Target, a lytic transglycosylase from Halieaceae: MRWLGACLLSLATSAAQADRSHFDAVAAYVGVPPDILYAMALAESGRVDGGQFAPWPWTLNIAGEAHYYPDRASLFAALMAALQAQELRIDVGPLQLNWYWQFERIPSPWRLTDPVVNTKLGAVFLKEQFREGEDWWLAVGRYHRPRDATAQDRAIREAYRTRVQHLHDQYVAPAAKPSARAMPEVADAR

Starting minibinder, 65 residues: MKRITLEELKELLKEYGAEKVEIDIEPDHIFVKFYSEKYGNVFAYAELPDSNDDEGEFDLIFLPR

The predicted pose of the binder on its target:
């Protein structure tokens, strides 16, 4: 009975780590920082489900409106309907990739709805924004706004980078530091 | 939106000298993407849950040039 309890605990831990392992495994394969990639997925597709804030793989943005589906088949059906209606402002999956921008890189919209494929394409695009000798956080800004023609482009990059870095620090950085016993803050009030 | 048969799609690919042809086959979907001088980038989609080749029809989706 004790090892059954340990097995159940291990399964729960494995499930949580499998979600991070999907992002962590892709990050290692592509060569990007795993905590940054996960924070970007939180920024792109994060939602509260079952009391947990995590990336939602069945996410579709149509013309700036976010839609969350219960499963891949429902996401795919909605994606195909949008493509058949000739909507071009479509962002798909955990990393919110635009089908039009990805057209040359992926055989089908079905493949883009695969969370592992989607995350890999997002990680590849992030790595393409990285410049040797620069901070990875600059690449995060370029991921959202690769254009660098105006001060507004730079402001949009900075706003996105700031949002992703905030989510990184809040949800992805180690939560239990030895000095988590904070100054007299309201954190103990809950 | 343009619906065509598999045989019409095969003829289209030949007649227009389709390039960069990629086919993605799933148990219940067929996707074909290609480029041609006439149509630019084109994406064809068919649902084939239990059908053989000749029972499916493809929806054509044209991307902006």
């Amino acid at each position: 009975m004790r090892w059954l309890g340990a097995c159940l605990l291990s399964l729960a831990t494995s499930a949580a780590q499998a979600d991070r392992s999907h992002f962590d495994a892709v990050a290692a394969y592509v060569g990007v920082p795993p905590d940054i990639l996960y924070a970007m997925a939180l920024a792109e597709s994060g939602r509260v489900d079952g009391g947990q804030f995590a990336p939602w793989p069945w996410t579709l943005n149509i013309a700036g409106e976010a839609h969350y589906y219960p499963d891949r088949a429902s996401l795919f059906a909605a994606l195909m309907a949008a493509l058949q209606a000739q909507e071009l402002r479509i962002d798909v999956g955990p990393l919110q990739l635009n089908w039009y921008w990805q057209f040359e890189r992926i055989p089908s919209p079905w493949r883009l709805t695969d969370p592992v494929v989607n995350t890999k394409l997002g990680a590849v695009f992030l790595k393409e924004q990285f410049r040797e000798g620069e901070d990875w956080w600059l690449a995060v800004g370029r991921y959202h706004r690769p254009r660098d023609a105006t001060a507004q482009d730079r402001a949009i990059r900075e706003a996105y980078r700031t949002r992703v870095q905030h989510l990184h620090d809040q949800y992805v950085a180690p939560a239990a530091k030895p000095s988590a016993r904070a100054m007299p803050e309201v954190a103990d009030a809950r | 939106m343009k619906r065509i048969t598999l045989e019409e799609l095969k003829e289209l690919l030949k007649e227009y000298g389709a390039e960069k042809v990629e086919i993605d086959i799933e148990p219940d979907h067929i996707f074909v993407k290609f480029y041609s001088e006439k149509y630019g980038n084109v994406f064809a989609y068919a649902e084939l849950p239990d059908s053989n080749d000749d029972e499916g029809e493809f929806d054509l989706i044209f991307l902006p040039r």

The site was a largely helical surface of the target, where hydrophobic F76, M80, L83, W99, F103, P109 and W110 lay among polar residues such as Q84, Q86, E104, S108 and R111. The binder met it with four strands. Binder F31, F43, Y45 and I61 supplied much of the packing, K33 hydrogen-bonded to the target backbone, and D24 and E26 formed salt bridges with target R111.

All structures and binding effects here came from computation, not experiment. Each design was one substitution in the reference, the best binder so far. Residues numbered up to 65 below are the binder's, and higher numbers are the target's.

## Design 1: K33M

Introducing K33M into the binder greatly decreased its predicted affinity. On strand 2, the lysine had rested against target F103 and hydrogen-bonded to the backbone of F103 and I106. Methionine cannot donate those bonds, a likely reason for the loss, although the variant could not be placed reliably on the target.

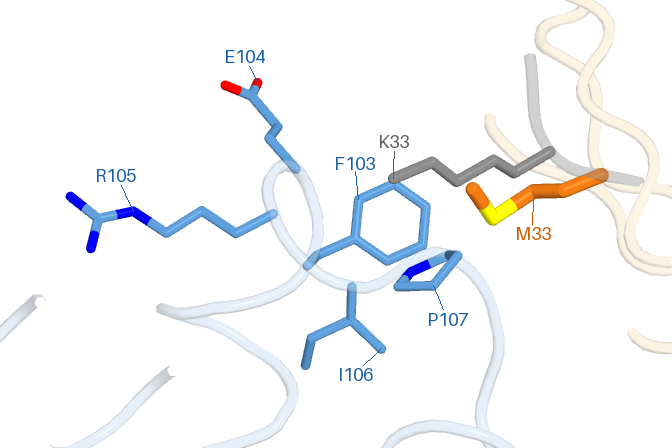
K33M near target F103, I106 and P107, with the old side chain in gray, the new one in orange and target residues in blue. These views use one predicted model apiece and draw its polar contacts as dashes; the text counts only contacts that most of the models share.

## Design 2: H29F

The H29F variant was predicted to bind about as strongly as the reference. Either ring on strand 2 lay against target F76. Binder P64 gained contact with target Q86, while D24 lost its salt bridge to target R111. The starting binder remained the reference.

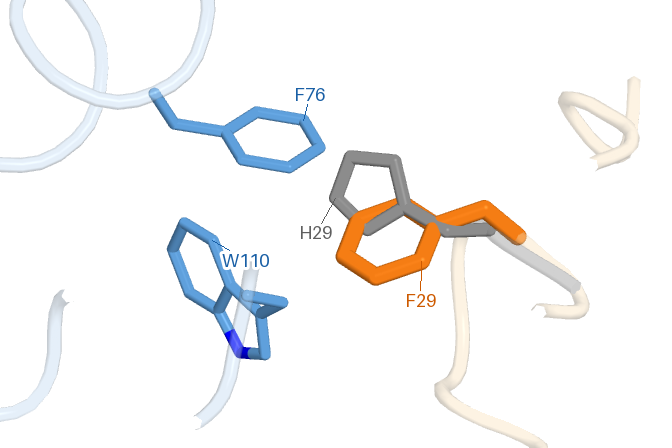
H29F beside target F76 and W110.

## Design 3: N41Y

Following N41Y, the target was expected to be bound far better. The asparagine on strand 3 had touched only target F103. Tyrosine kept that contact and also packed against and hydrogen-bonded to E104, probably helped by its longer reach and broad ring. Elsewhere, binder F31 traded target F76 for W99, and the backbone of F62 gained a hydrogen bond to target Q86. This design became the reference.

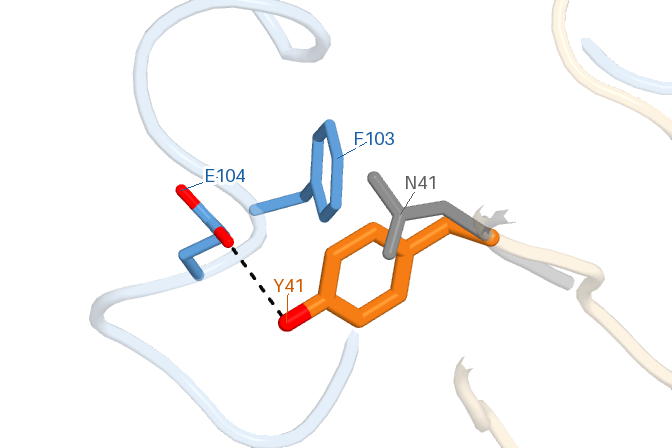
N41Y beside target F103 and E104.

## Design 4: E19K

Compared with the reference, the binder carrying E19K showed essentially no change in modelled affinity. Neither side chain made lasting contact with the target from this loop, which may be why reversing the charge mattered little.

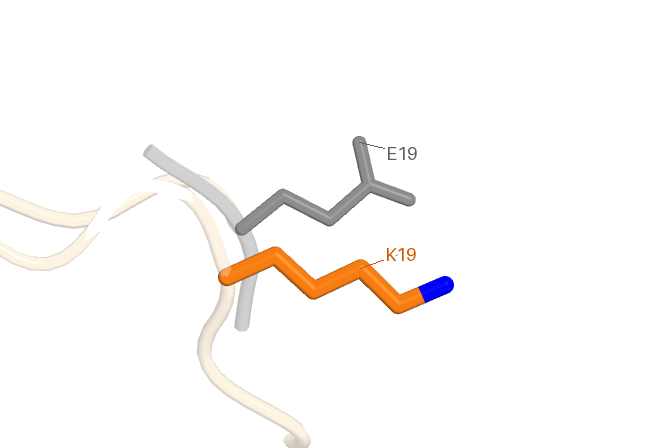
E19K, with no target residue close enough to draw.

## Design 5: Y35I

In silico, Y35I lowered affinity sharply. The tyrosine on strand 2 had no stable target contact, whereas isoleucine touched target E104, and binder K20 gained a salt bridge to the same residue. However, binder F31, F43 and Y45 lost their respective contacts with target W99, F103 and F76. Y35 may therefore have supported the binding face indirectly.

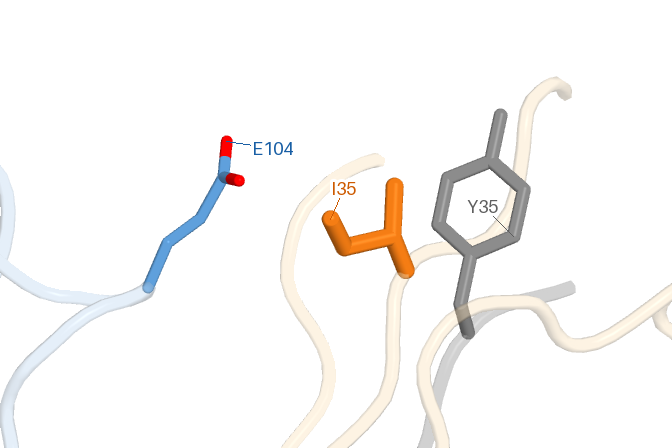
Y35I beside target E104.

## Design 6: F43L

Introducing F43L left predicted affinity about unchanged. The phenylalanine on strand 3 had packed against target W99 and F103, while leucine met P109 instead, suggesting that a smaller hydrophobic residue could serve here. The hydrogen bond from binder Y41 to target E104 also disappeared without evident cost. F43 was retained.

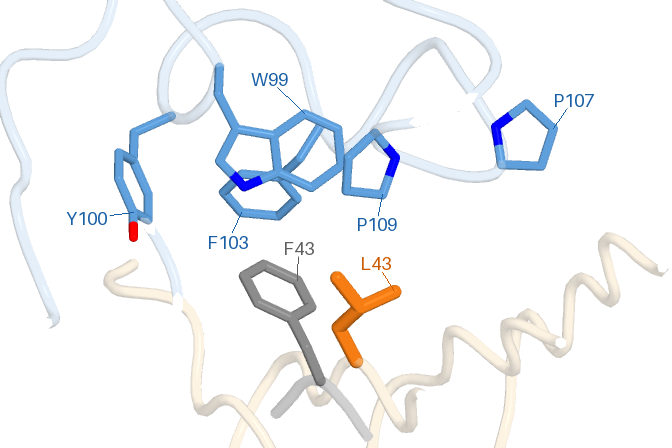
F43L among target W99, F103 and P109.

## Design 7: P64F

The P64F variant bound about as strongly as the reference in the model. The loop proline's packing against target L88 and Y100 gave way to a backbone hydrogen bond with Q86, and binder D59 and I61 lost their contacts with target Q84. The added ring found no steady packing partner, and proline stayed.

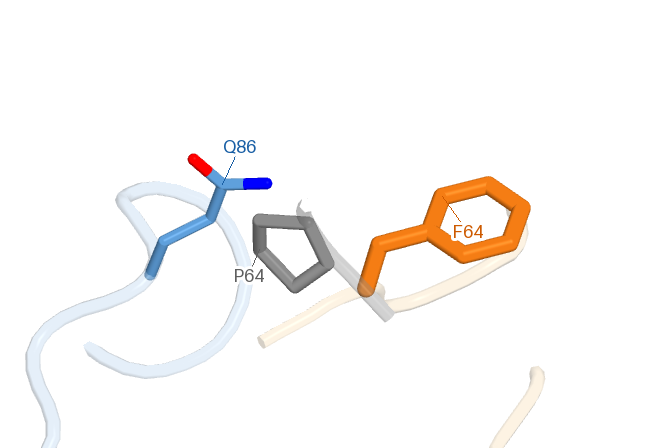
P64F near target Q86, with the old binder laid onto the new pose.

## Design 8: Y45F

After Y45F, the target was predicted to be bound about as well as before. The ring on strand 3 kept target F76 and M80 and lost only Q84, so the hydroxyl appeared dispensable. The reference did not change.

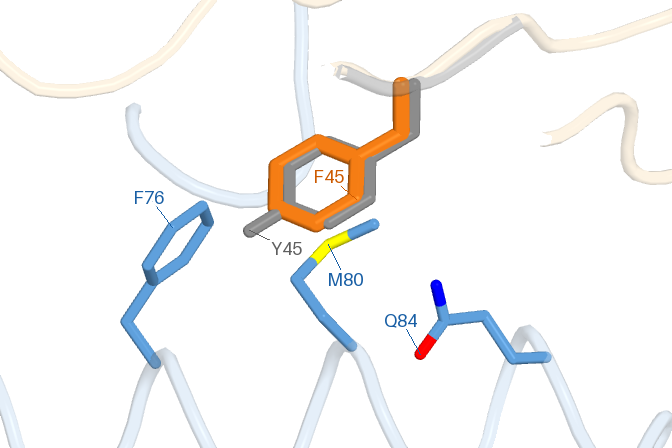
Y45F beside target F76, M80 and Q84.

## Design 9: D53I

Relative to the reference, the binder carrying D53I showed a gain in computed affinity. Neither aspartate nor isoleucine touched the target consistently from this loop, so the contacts did not explain the gain. The new reference carried N41Y and D53I.

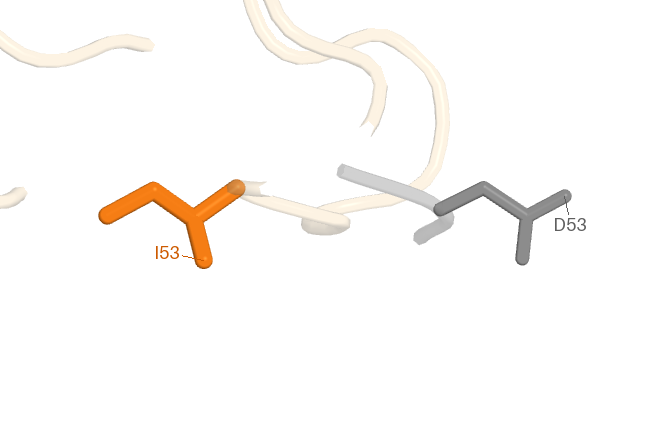
D53I, with the old binder laid onto the new pose and no target residue close enough to draw.

## Design 10: F43L with D53I present

In silico, F43L made little difference to the affinity of the new reference. Leucine again exchanged target W99 and F103 for P109, while binder E22 and D24 picked up contacts with target P107. These gains may have offset the losses, and the substitution was not kept.

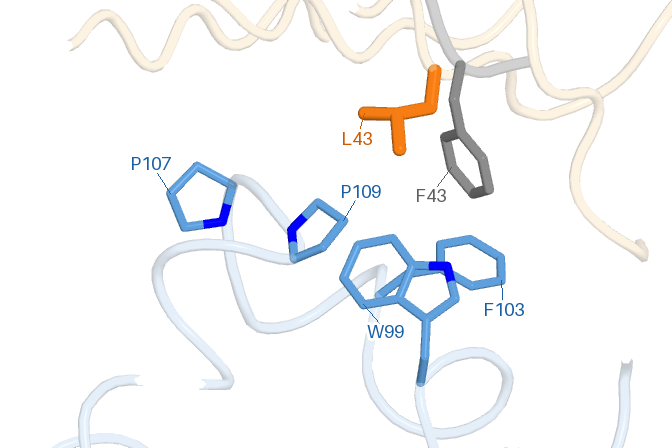
F43L among target W99, F103, P107 and P109.

## Design 11: F62K

Introducing F62K decreased predicted affinity. This loop position lost its backbone hydrogen bond to target Q86, and lysine found no stable partner. That bond had also vanished harmlessly in design 10, so its loss was an insufficient explanation. The phenyl ring may instead have steadied the binder's own structure.

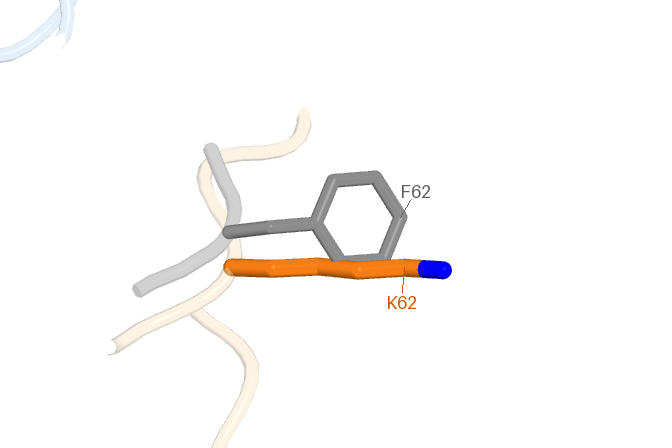
F62K, with no target residue near enough to show.

## Design 12: Y41H

The Y41H variant was computed to bind less strongly than the reference. Like tyrosine, histidine packed against target F103 and E104 and hydrogen-bonded to E104. The bond alone thus seemed not to account for tyrosine's advantage, which more plausibly came from its larger, less polar ring.

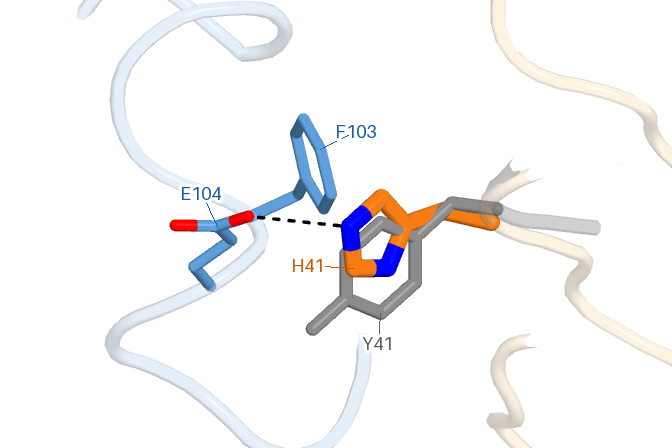
Y41H beside target F103 and E104.

## Design 13: I61H

Following I61H, the target was expected to be bound about as well as by the reference. Isoleucine on strand 4 had contacted target L83 and Q84, and histidine kept only L83. This partly polar patch apparently tolerated a polar ring, but I61 was retained.

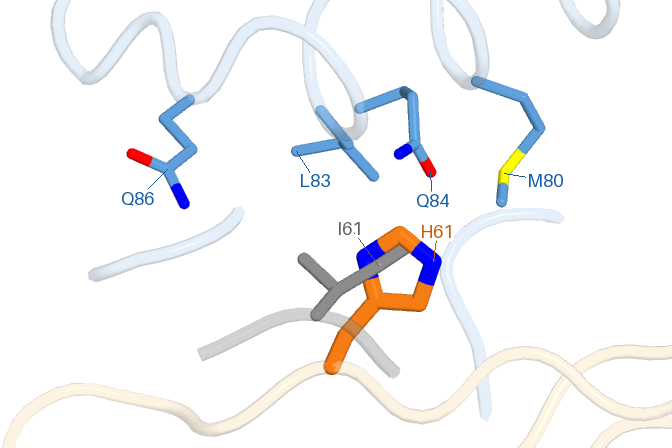
I61H near target M80, L83, Q84 and Q86.

## Design 14: I61L

Against the reference, the binder carrying I61L showed no clear change in predicted affinity. Leucine kept target Q84 and gave up L83, the converse of histidine, suggesting that neither contact was essential by itself.

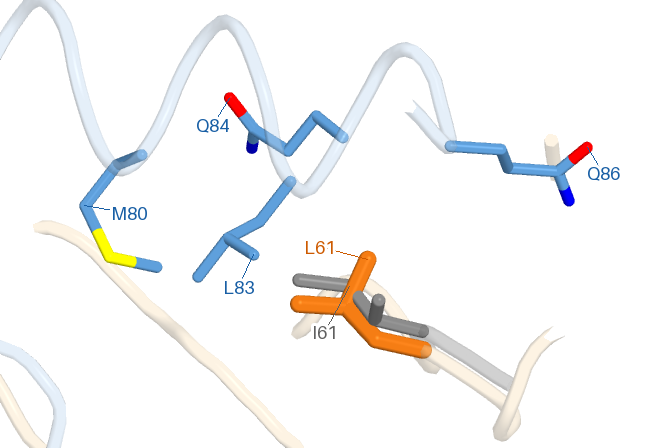
I61L near target M80, L83, Q84 and Q86.

## Design 15: P64K

In the calculations, P64K lowered affinity. Lysine lay against target Q86 in place of L88 and Y100. Phenylalanine had given up the same packing without penalty, so the cost may have come from lysine's charge or flexibility, or from lacking the backbone hydrogen bond that P64F had gained.

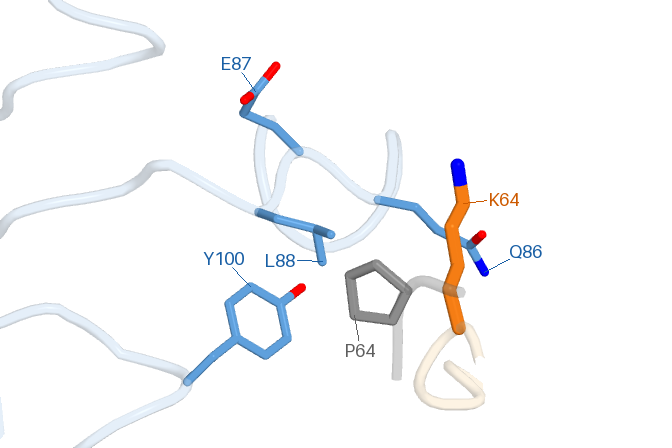
P64K near target Q86, E87, L88 and Y100.

## Design 16: L63Q

Introducing L63Q left modelled affinity much the same. The loop leucine had packed against target Y100 and F103, whereas glutamine only grazed these and Q86. Binder K33 gained contact with target P107. Close packing at position 63 seemed optional, and the reference stood.

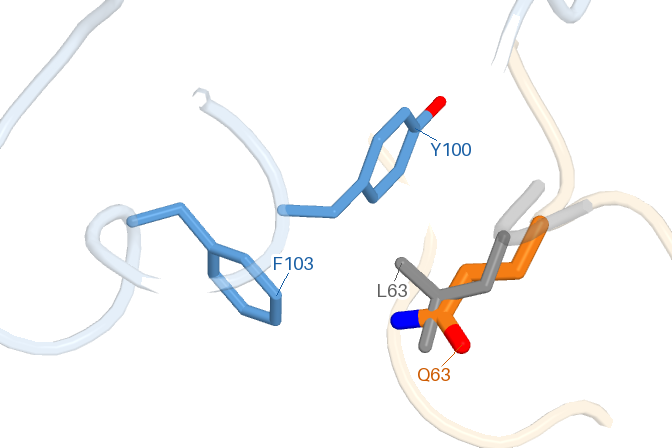
L63Q beside target Y100 and F103.

## Design 17: F31L

The F31L variant was predicted to bind far less strongly than the reference. From strand 2, phenylalanine had contacted target M80, W99, S108 and P109. Leucine lost W99 but added F76 and W110. Other designs had lost the W99 contact harmlessly, so the likelier cause was that a branched side chain filled this hydrophobic patch less well than a flat ring.

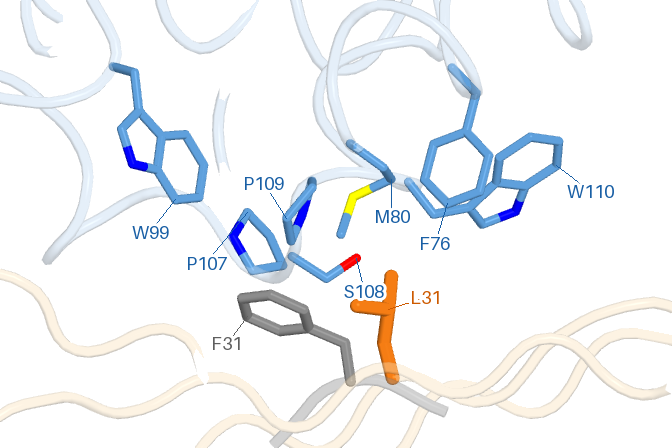
F31L among target F76, M80, W99, S108, P109 and W110.

## Design 18: Y41N

After Y41N, the target was expected to be bound far worse. Restoring asparagine kept the contact with target F103 but removed both the packing and the hydrogen bond at E104. This mirrored design 3 and suggested that tyrosine still mattered with D53I present.

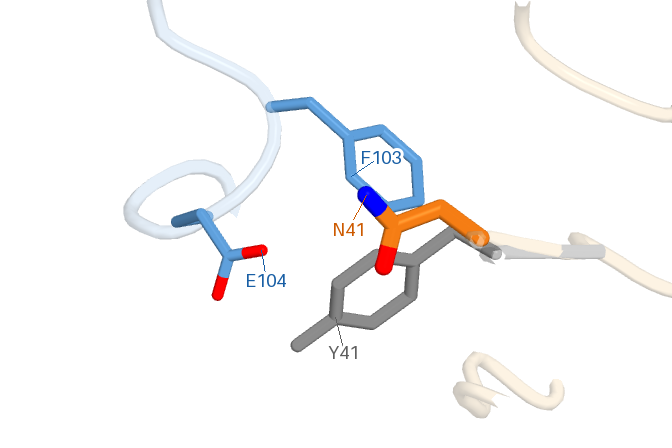
Y41N beside target F103 and E104.

## The final design and what the target favored

The best design carried N41Y and D53I and was predicted to bind far better than the starting binder, with a confidently modelled interface.

Final sequence: MKRITLEELKELLKEYGAEKVEIDIEPDHIFVKFYSEKYGYVFAYAELPDSNIDEGEFDLIFLPR

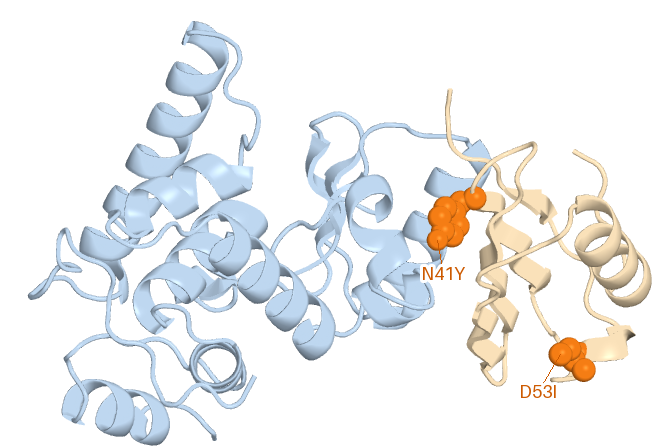
The final complex, with the target in pale blue, the binder in pale orange and the side chains changed by N41Y and D53I as orange spheres.

The predictions favored a binder whose strands presented three main side chains: phenylalanine at 31 against target M80, W99 and P109, lysine at 33 to bond with the backbone of target F103 and I106, and tyrosine at 41 across target F103 and E104. Around them, binder D24 and E26 paired with target R111, and D59 with Q84, although these three were never substituted. Tyrosine at 35, isoleucine at 53 and phenylalanine at 62 were also preferred, despite having no steady side-chain contact with the target.

Binder positions 19, 29, 43, 45, 61 and 63 accepted the substitutions tried, without predicted gain. The predictions argued against smaller side chains at 31, 35 or 41, removal of the hydrogen-bond donor at 33, and lysine at 62 or 64.